# Mutating a nanobody against the MmcQ-like protein from Leuconostoc

Target, the MmcQ-like protein: MVNQTVTKRIKHFQDFGNSLAHAKAYFRDDWKIIYFDLSGKMFGLLSPTASETSIITLKGDPESNVALREIYSDITAGYYANKKHWNTIKLSTSELSDQEIEKMITHSYKLVYENLPLYVRKAFAASD

Starting nanobody, numbered sequentially along the chain: EVQLVESGGGLVQAGGSLRLSCVASGINAGLKQMAWYRQPPGNERDWVATIYGGKTYYADSVKGRFTVSRDNAKNTLYLQMNSLEPEDTATYYCWDIMRDIWGQGTLVTVSS

A model of the two together, with the target as the first chain:
């Protein structure tokens, strides 16, 4: 039961991440993880296989990240980067809906997008 | 300032088709990255489809049955829904991803 839900979430969130403009969500063999990529910058990491420890790690605002960890037991500080800017969400969570996680994916994407060089952002805007 | 208004919902029998519209209005209302979501009765909103720059993406539950498209001259986003099933019953919302603006929704009821 839990593994089926997590399996569906992994595919679903990879597809959703791929649907964001100029973004790609692909398995990185060197890191053994699904990497959410925007113009060479990371906006997320997603476990490639379903287990009770499967996760998605996303960028957020430091204050929002702290508040989320206080509200949700299934959210912890991010593992791979500055802990202030990254949160990790347990994919087996019943505390957060798929829509809530998708908003977090989109927010992570927006934070990275806003930090891209201006010429890149202008090129993206022209093609959108 | 930008407003999204969905229309085209209604009652349809299983196997039928509907075309939803989402019109963007207001200053600088050009369509950018747009998505469709749906909220079945008593449930959370579910991602349905995303469109930008001529590229389209679909949730597995609607692939092959739904087609998202847009008419930039009319600032209108479309969702063509074919082979409708009772589980497609929901309020359908359009979402402007970068502006974080939602429409008010249009109800689709699929009867068996």
């Amino acid at each position: 039961m839990v593994n089926q839900t997590v399996t569906k979430r992994i595919k679903h969130f990879q597809d959703f991440g791929n649907s964001l403009a100029h973004a790609k969500a692909y398995f990185r063999d060197d890191w053994k993880i699904i990497y959410f990529d925007l113009s060479g910058k990371m906006f997320g990491l997603l476990s490639p296989t379903a287990s009770e420890t499967s996760i998605i790690t996303l960028k957020g605002d430091p204050e929002s990240n702290v508040a989320l960890r206080e509200i949700y037991s299934d959210i912890t500080a991010g593992y791979y980067a500055n802990k202030k800017h990254w949160n990790t969400i347990k994919l087996s969570t019943s505390e957060l809906s798929d829509q809530e996680i998708e908003k977090m994916i989109t927010h992570s994407y927006k934070l990275v997008y806003e930090n891209l060089p201006l010429y890149v952002r202008k090129a993206f805007a022209a093609s959108d | 300032e930008v407003q999204l208004v969905e229309s085209g919902g209604g009652l349809v029998q299983a196997g039928g088709s509907l075309r939803l519209s989402c019109v963007a209005s207001g200053i600088n209302a050009g369509l950018k990255q747009m998505a469709w979501y749906r909220q079945p009765p008593g449930n959370e909103r579910d991602w349905v489809a995303t469109i930008y720059g001529g590229k389209t993406y679909y949730a597995d539950s609607v692939k092959g049955r739904f087609t998202v498209s847009r008419d930039n001259a009319k600032n209108t986003l479309y969702l063509q829904m074919n082979s409708l099933e009772p589980e497609d019953t929901a309020t359908y919302y359009c979402w402007d991803i970068m502006r974080d603006i939602w429409g008010q929704g249009t109800l689709v009821t699929v009867s068996s």

All structures and effects described here are model-based predictions, and none has been tested experimentally.

## CDR2, CDR3 and their neighbours

G54S/Y57H/I97W: predicted binding improves over the starting nanobody. In CDR3, Ile97 rests against target Leu20. Trp97 keeps that contact and a hydrogen bond from its own backbone to target Lys110, while also reaching target Ala21, Thr106 and Tyr109. In CDR2, His57 retains the tyrosine's contact with target Ser19 but loses target Asn18, and position 54 has no lasting contact either way. Binder Gln33 gives up its hydrogen bonds to the target's Ala21 backbone and Tyr109.

A broad indole covering a largely nonpolar patch is a plausible source of the gain, though the three mutations are not separated. All three carry forward as the working design.

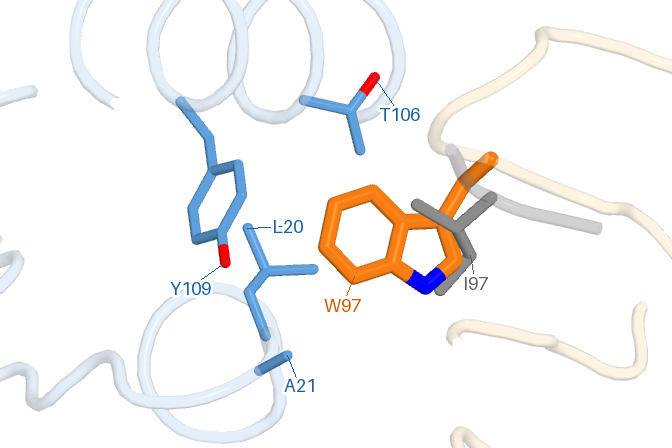
I97W beside target Leu20, Ala21, Thr106 and Tyr109, with the old side chain gray, the new one orange and target residues blue. In every panel, a dashed line is a polar contact in that particular model; only those that persist from model to model count as bonds in the text.

With Y52F/M98Y applied, predicted binding is greatly reduced. In the working design, binder Tyr52 lies along target Leu20, Ala21 and His22 and hydrogen-bonds to the His22 backbone, while binder Met98 sits against target Tyr109, Lys110 and Tyr113. Phenylalanine removes the hydroxyl at 52, and tyrosine puts a rigid ring in place of a flexible chain at 98. Either could hurt, but the mutant cannot be placed reliably on the target, so its contacts are unknown. Neither mutation is kept.

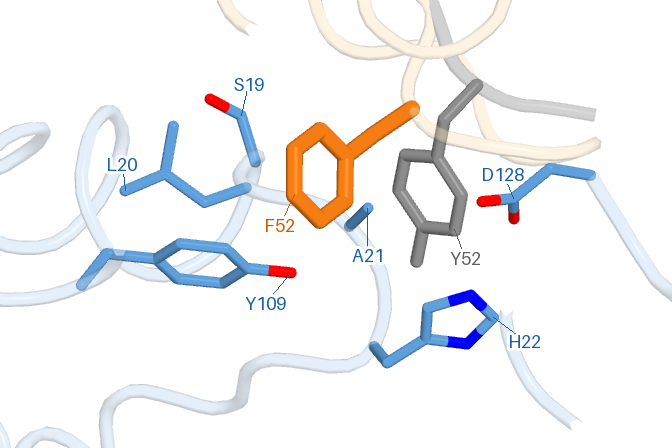
Y52F laid onto the earlier design's pose, near target Leu20, Ala21 and His22.

Next is K32R/T50V/D100E. The prediction: much weaker binding than the working design, which stays. Binder Lys32, in CDR1, only grazes target Ala125, but binder Thr50 hydrogen-bonds to target Ser19, and binder Asp100 forms a salt bridge with target Lys103. Valine has threonine's shape without its hydroxyl, and glutamate carries aspartate's charge one carbon farther out. Such conservative swaps may still upset polar pairings, although there is no dependable model of this complex to confirm it.

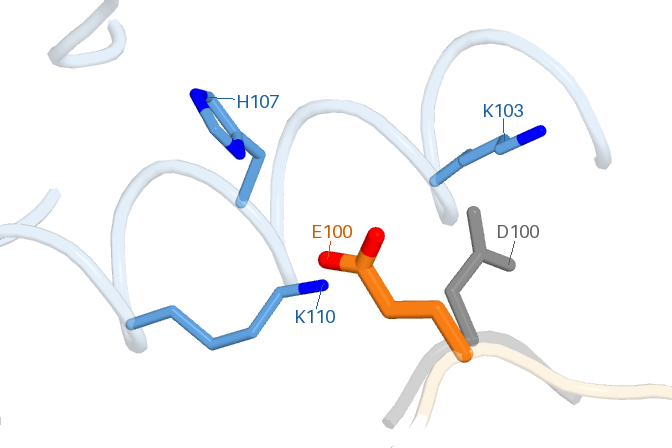
D100E laid onto the earlier design's pose, near target Lys103, His107 and Lys110.

If Y52I/H57Y/D100Y goes in, the working design is expected to remain the better binder by far. Isoleucine's side chain cannot reproduce binder Tyr52's hydrogen bond to target His22, and tyrosine at 100 has no negative charge to offer target Lys103. H57Y simply restores the starting residue. The first two losses are the likelier culprits, but the mutant's placement is uncertain, and the set is dropped.

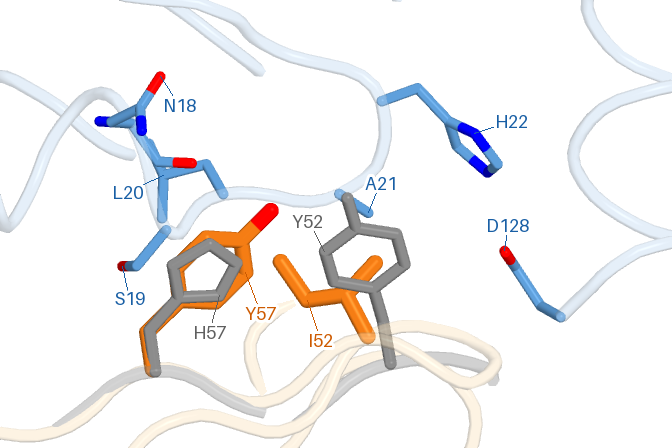
Y52I and H57Y laid onto the earlier design's pose, along target Asn18 through His22.

H57Y/W97I/M98Y makes computed binding much weaker. Binder Tyr57 regains target Asn18, and binder Gln33 recovers its bond to the target's Ala21 backbone. Binder Tyr98 touches target Lys110 and Tyr113, hydrogen-bonds to target Glu114 and bonds to Lys110 through its own backbone. However, binder Ile97 reaches only target Leu20, and neither 97 nor 98 now touches target Tyr109. The added hydrogen bonds apparently fail to repay the lost packing, and the working design is unchanged.

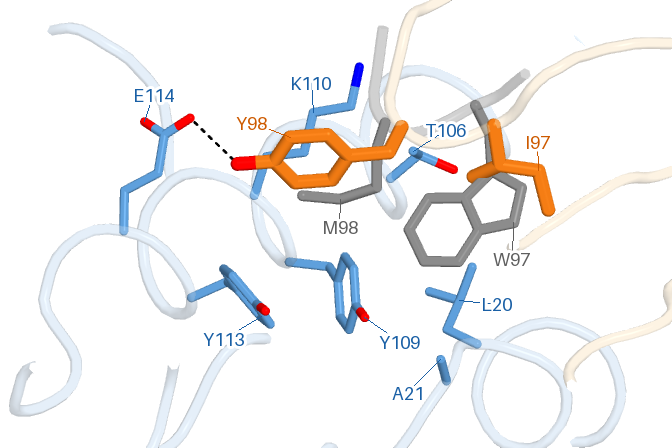
M98Y and W97I with target Leu20, Thr106, Tyr109, Lys110, Tyr113 and Glu114.

T50N/H57N/D100N: modelled binding deteriorates sharply versus the working design. Binder Thr50 and His57 both lean on target Ser19, and asparagine changes the shape and bonding geometry of each. At 100, it keeps roughly aspartate's size but removes the charge that pairs with target Lys103. Staying polar may not be enough at these sites, though no trustworthy structure emerges to show which matters. These mutations are discarded.

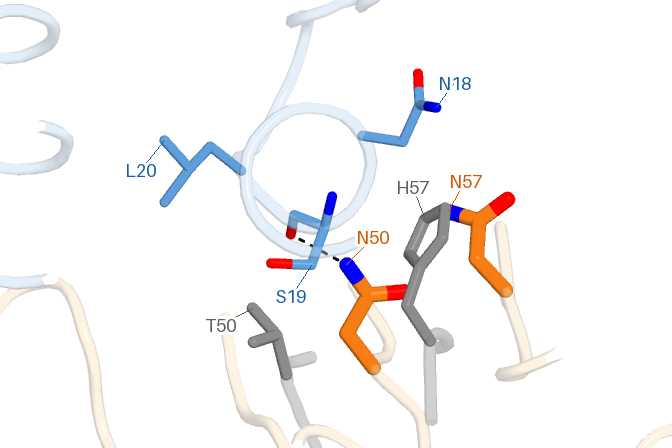
T50N and H57N beside target Asn18, Ser19 and Leu20.

## CDR2 and the edge of CDR1

With Y52E/T56G applied, binding to the target is predicted to be enhanced. Binder Glu52 still hydrogen-bonds to the target's His22 backbone and touches target Ala21, while shedding the tyrosine's packing against target Leu20 and His22. Position 56 has no persistent contact before or after. Elsewhere, binder Gln33 loses contact with target Ala21, and binder Trp47 with target Ser19.

The ring at 52 is therefore dispensable here, and a polar group that can engage the target backbone may be what counts. The contacts do not explain the gain itself, and neither mutation can be credited alone. Both join the working design.

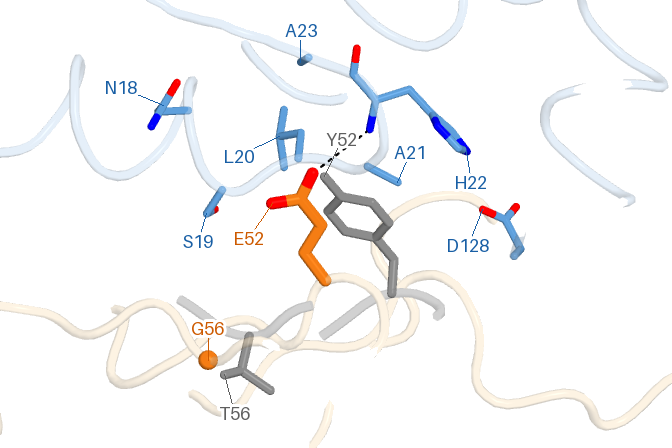
Y52E and T56G with target Asn18 through Ala23 and Asp128.

Now take G30R. The predicted call is stronger binding than the working design. Neither glycine nor arginine at this CDR1 position stays in contact with the target, so the interface offers no direct explanation. Replacing glycine restricts the backbone and arginine adds a positive charge, but whether either effect matters here is speculation. Arg30 is carried forward.

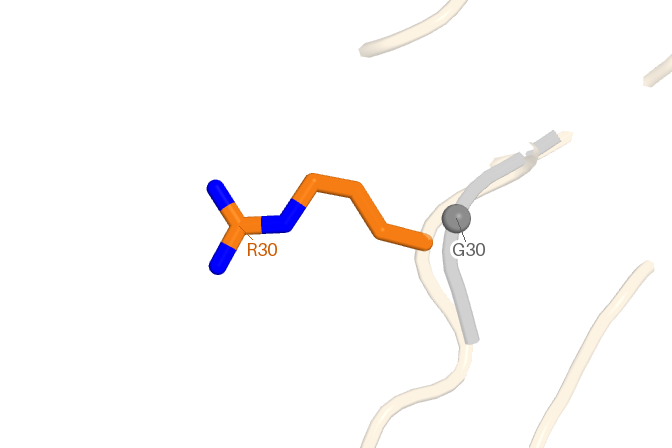
G30R, with no target residue close enough to be drawn.

## Around target Thr106, Tyr109 and Ser19

If M98N goes ahead, the working design is predicted to bind far better than the mutant. Binder Met98 lies against Tyr109, Lys110 and Tyr113 on a target helix, where two aromatic rings and a lysine's hydrocarbon stem suit a long, pliable, nonpolar side chain. Asparagine is shorter and costly to strip of water, so it probably covers that surface poorly. No reliable binding geometry is found, but as a lone mutation it ties the loss to position 98. Methionine stays.

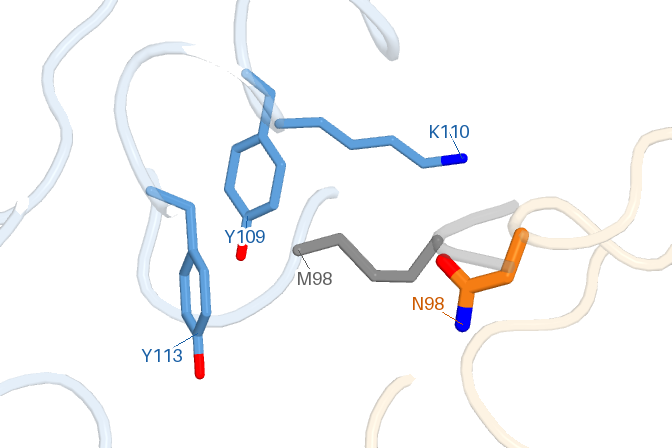
M98N beside target Tyr109, Lys110 and Tyr113.

Q33L/T50S makes predicted binding much weaker. In the working design, CDR1's Gln33 now hydrogen-bonds to target Asp128, which leucine's side chain cannot do. Serine keeps the hydroxyl of binder Thr50 but loses a methyl group that may help it sit against target Ser19. With the mutant's position unresolved, the blame cannot be divided, and both mutations are left out.

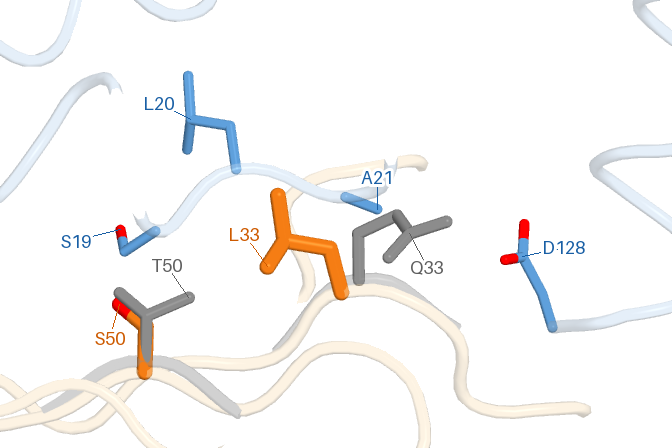
Q33L and T50S laid onto the earlier design's pose, near target Ser19, Leu20, Ala21 and Asp128.

K32R/W95F/W97I: computed binding falls far below the working design. Binder Trp95 rests on target Thr106, whereas the smaller Phe95 holds no lasting contact. Binder Ile97 makes a backbone hydrogen bond to target Lys110 but loses the tryptophan's packing against target Leu20, Thr106 and Tyr109. Binder Arg32 merely brushes target Tyr113, Ala125 and Asp128, where the lysine has no stable partner.

The effects spread. Binder Arg30 bonds to the target's Ala125 backbone, and binder Gln33 trades target Asp128 for Ala21 and Tyr109. Binder Tyr37 loses its bond to target Glu102, and binder Met98 leaves target Tyr109. New CDR1 contacts seem a poor substitute for the two indoles, and nothing is kept.

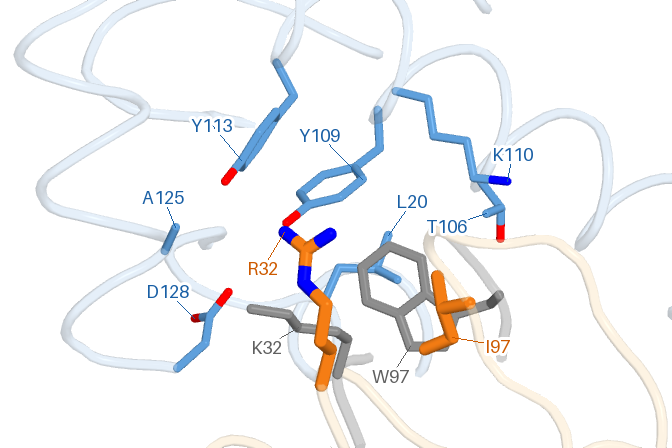
W97I and K32R with target Leu20, Thr106, Tyr109, Tyr113, Ala125 and Asp128.

## The His22 loop and the neighbouring helix of the target

With E52I/D100N applied, binding is expected to be greatly reduced. The pair removes the side-chain group through which binder Glu52 bonds to target His22, along with the charge that binder Asp100 presents to target Lys103. Either loss could be responsible, and the model settles on no convincing complex. The working design keeps both acidic residues.

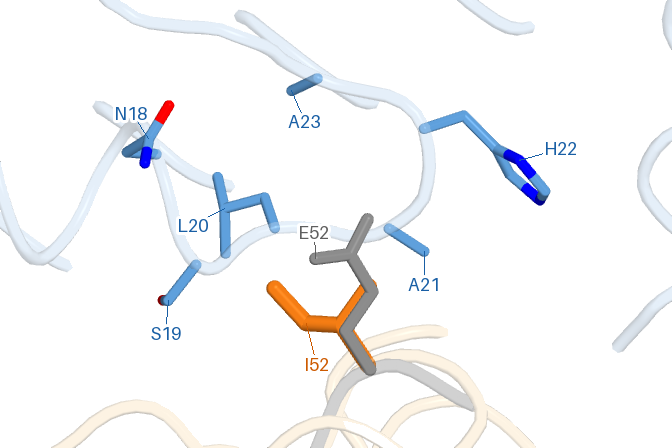
E52I laid onto the earlier design's pose, along target Asn18 through Ala23.

Consider E52L on its own. The prediction is a large drop in binding. Leucine is close to glutamate in size and might still touch target Ala21, but its side chain cannot hydrogen-bond to the target's His22 backbone. Its actual contacts are unknown because the mutant is not placed with confidence. Still, this design isolates position 52, and a need for that bond would fit both the tolerance of tyrosine and glutamate and the losses with phenylalanine and isoleucine. Glu52 stays.

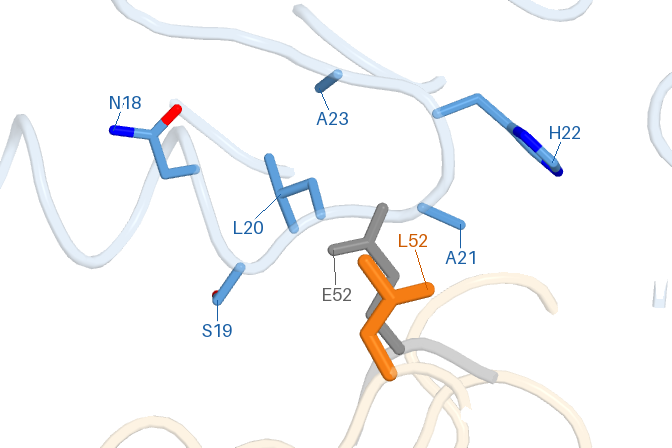
E52L beside target Asn18 through Ala23.

If K32Y/W97L is introduced, the working design is expected to stay far ahead as a binder. Of the target residues under binder Trp97, leucine keeps only Thr106, losing Leu20 and Tyr109. Binder Tyr32, like the lysine, finds no consistent contact. Binder Gln33 again switches from target Asp128 to Ala21 and Tyr109, while binder Glu52 loses its bond to target His22 and binder Met98 loses target Tyr113.

Taken with the isoleucine designs, this suggests that position 97 needs breadth as well as hydrophobicity, although it is never mutated alone. Both mutations are dropped.

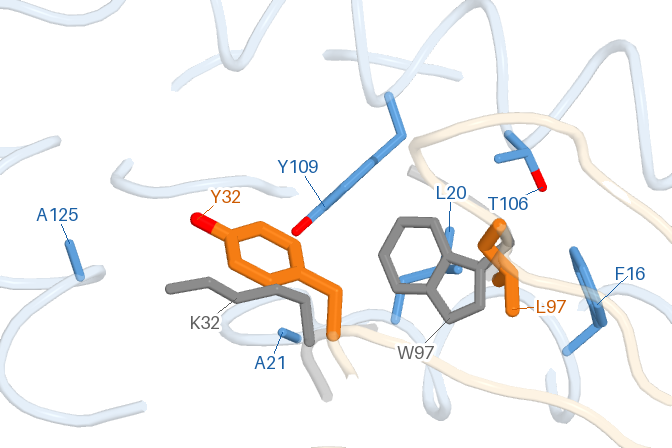
W97L and K32Y with target Phe16, Leu20, Ala21, Thr106, Tyr109 and Ala125.

W95L makes modelled binding much weaker. Binder Trp95 touches only target Thr106, yet replacing it alone leaves the nanobody without a well-defined position on the target. The large ring may both fill space against the helix and brace the base of CDR3, which would also fit the lost contact with phenylalanine there. The tryptophan is retained.

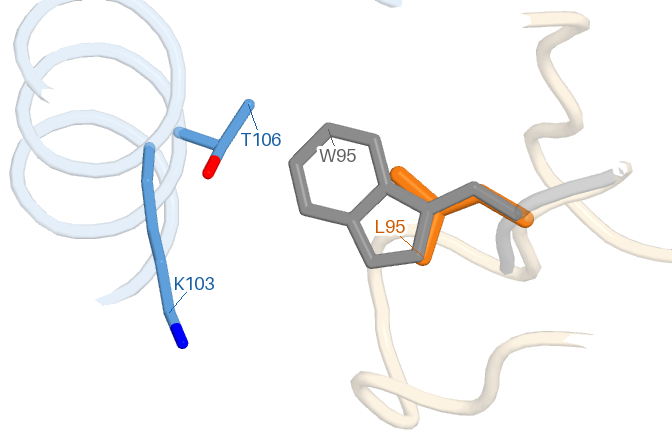
W95L laid onto the earlier design's pose, near target Lys103 and Thr106.

E52P/D100G: predicted binding deteriorates heavily versus the working design. Proline has no polar side-chain group for the target's His22 backbone, and glycine cannot form a salt bridge with target Lys103. Both may also distort their loops, one by constraining the backbone and the other by loosening it. The modelled complex is too uncertain to distinguish these causes, and neither mutation is adopted.

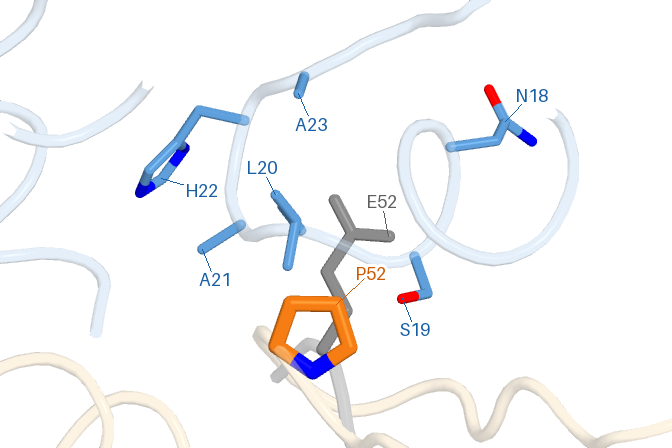
E52P laid onto the earlier design's pose, along target Asn18 through Ala23.

## The interface as a whole

The best design carries G30R/Y52E/G54S/T56G/Y57H/I97W. It is predicted to bind far better than the starting nanobody, and its interface is modelled with confidence.

Final sequence: EVQLVESGGGLVQAGGSLRLSCVASGINARLKQMAWYRQPPGNERDWVATIEGSKGHYADSVKGRFTVSRDNAKNTLYLQMNSLEPEDTATYYCWDWMRDIWGQGTLVTVSS

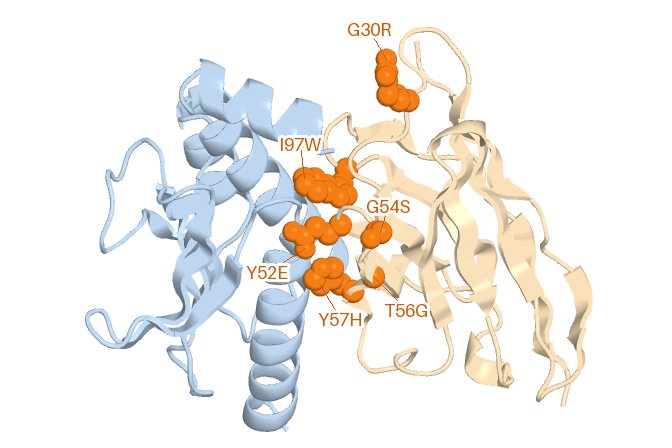
The whole final complex, with the target pale blue, the binder pale orange and side chains that differ from the start as orange spheres.

The predictions favor large, mostly nonpolar CDR3 side chains against the target helix: Trp95 on target Thr106, Trp97 across target Leu20, Thr106 and Tyr109, and Met98 on target Tyr109, Lys110 and Tyr113. Around them, they favor polar partners: Glu52 for the target's His22 backbone, Thr50 for target Ser19, Asp100 for target Lys103 and Gln33 for target Asp128. Single mutations support the choices at binder positions 52, 95 and 98, as well as the unexplained benefit of Arg30. The rest is inferred from combinations.

The unmutated framework also contributes contacts, with Trp47 against target His12, Asp15, Phe16 and Ser19, Tyr37 bonded to target Glu102, and Asp60 paired with target Lys11.

On the binder, the predictions argue against shrinking either CDR3 tryptophan, putting a short polar residue at 98 or making 52 nonpolar, and more tentatively against replacing Thr50 or Asp100. They also disfavor trading CDR3 packing for extra hydrogen bonds nearby.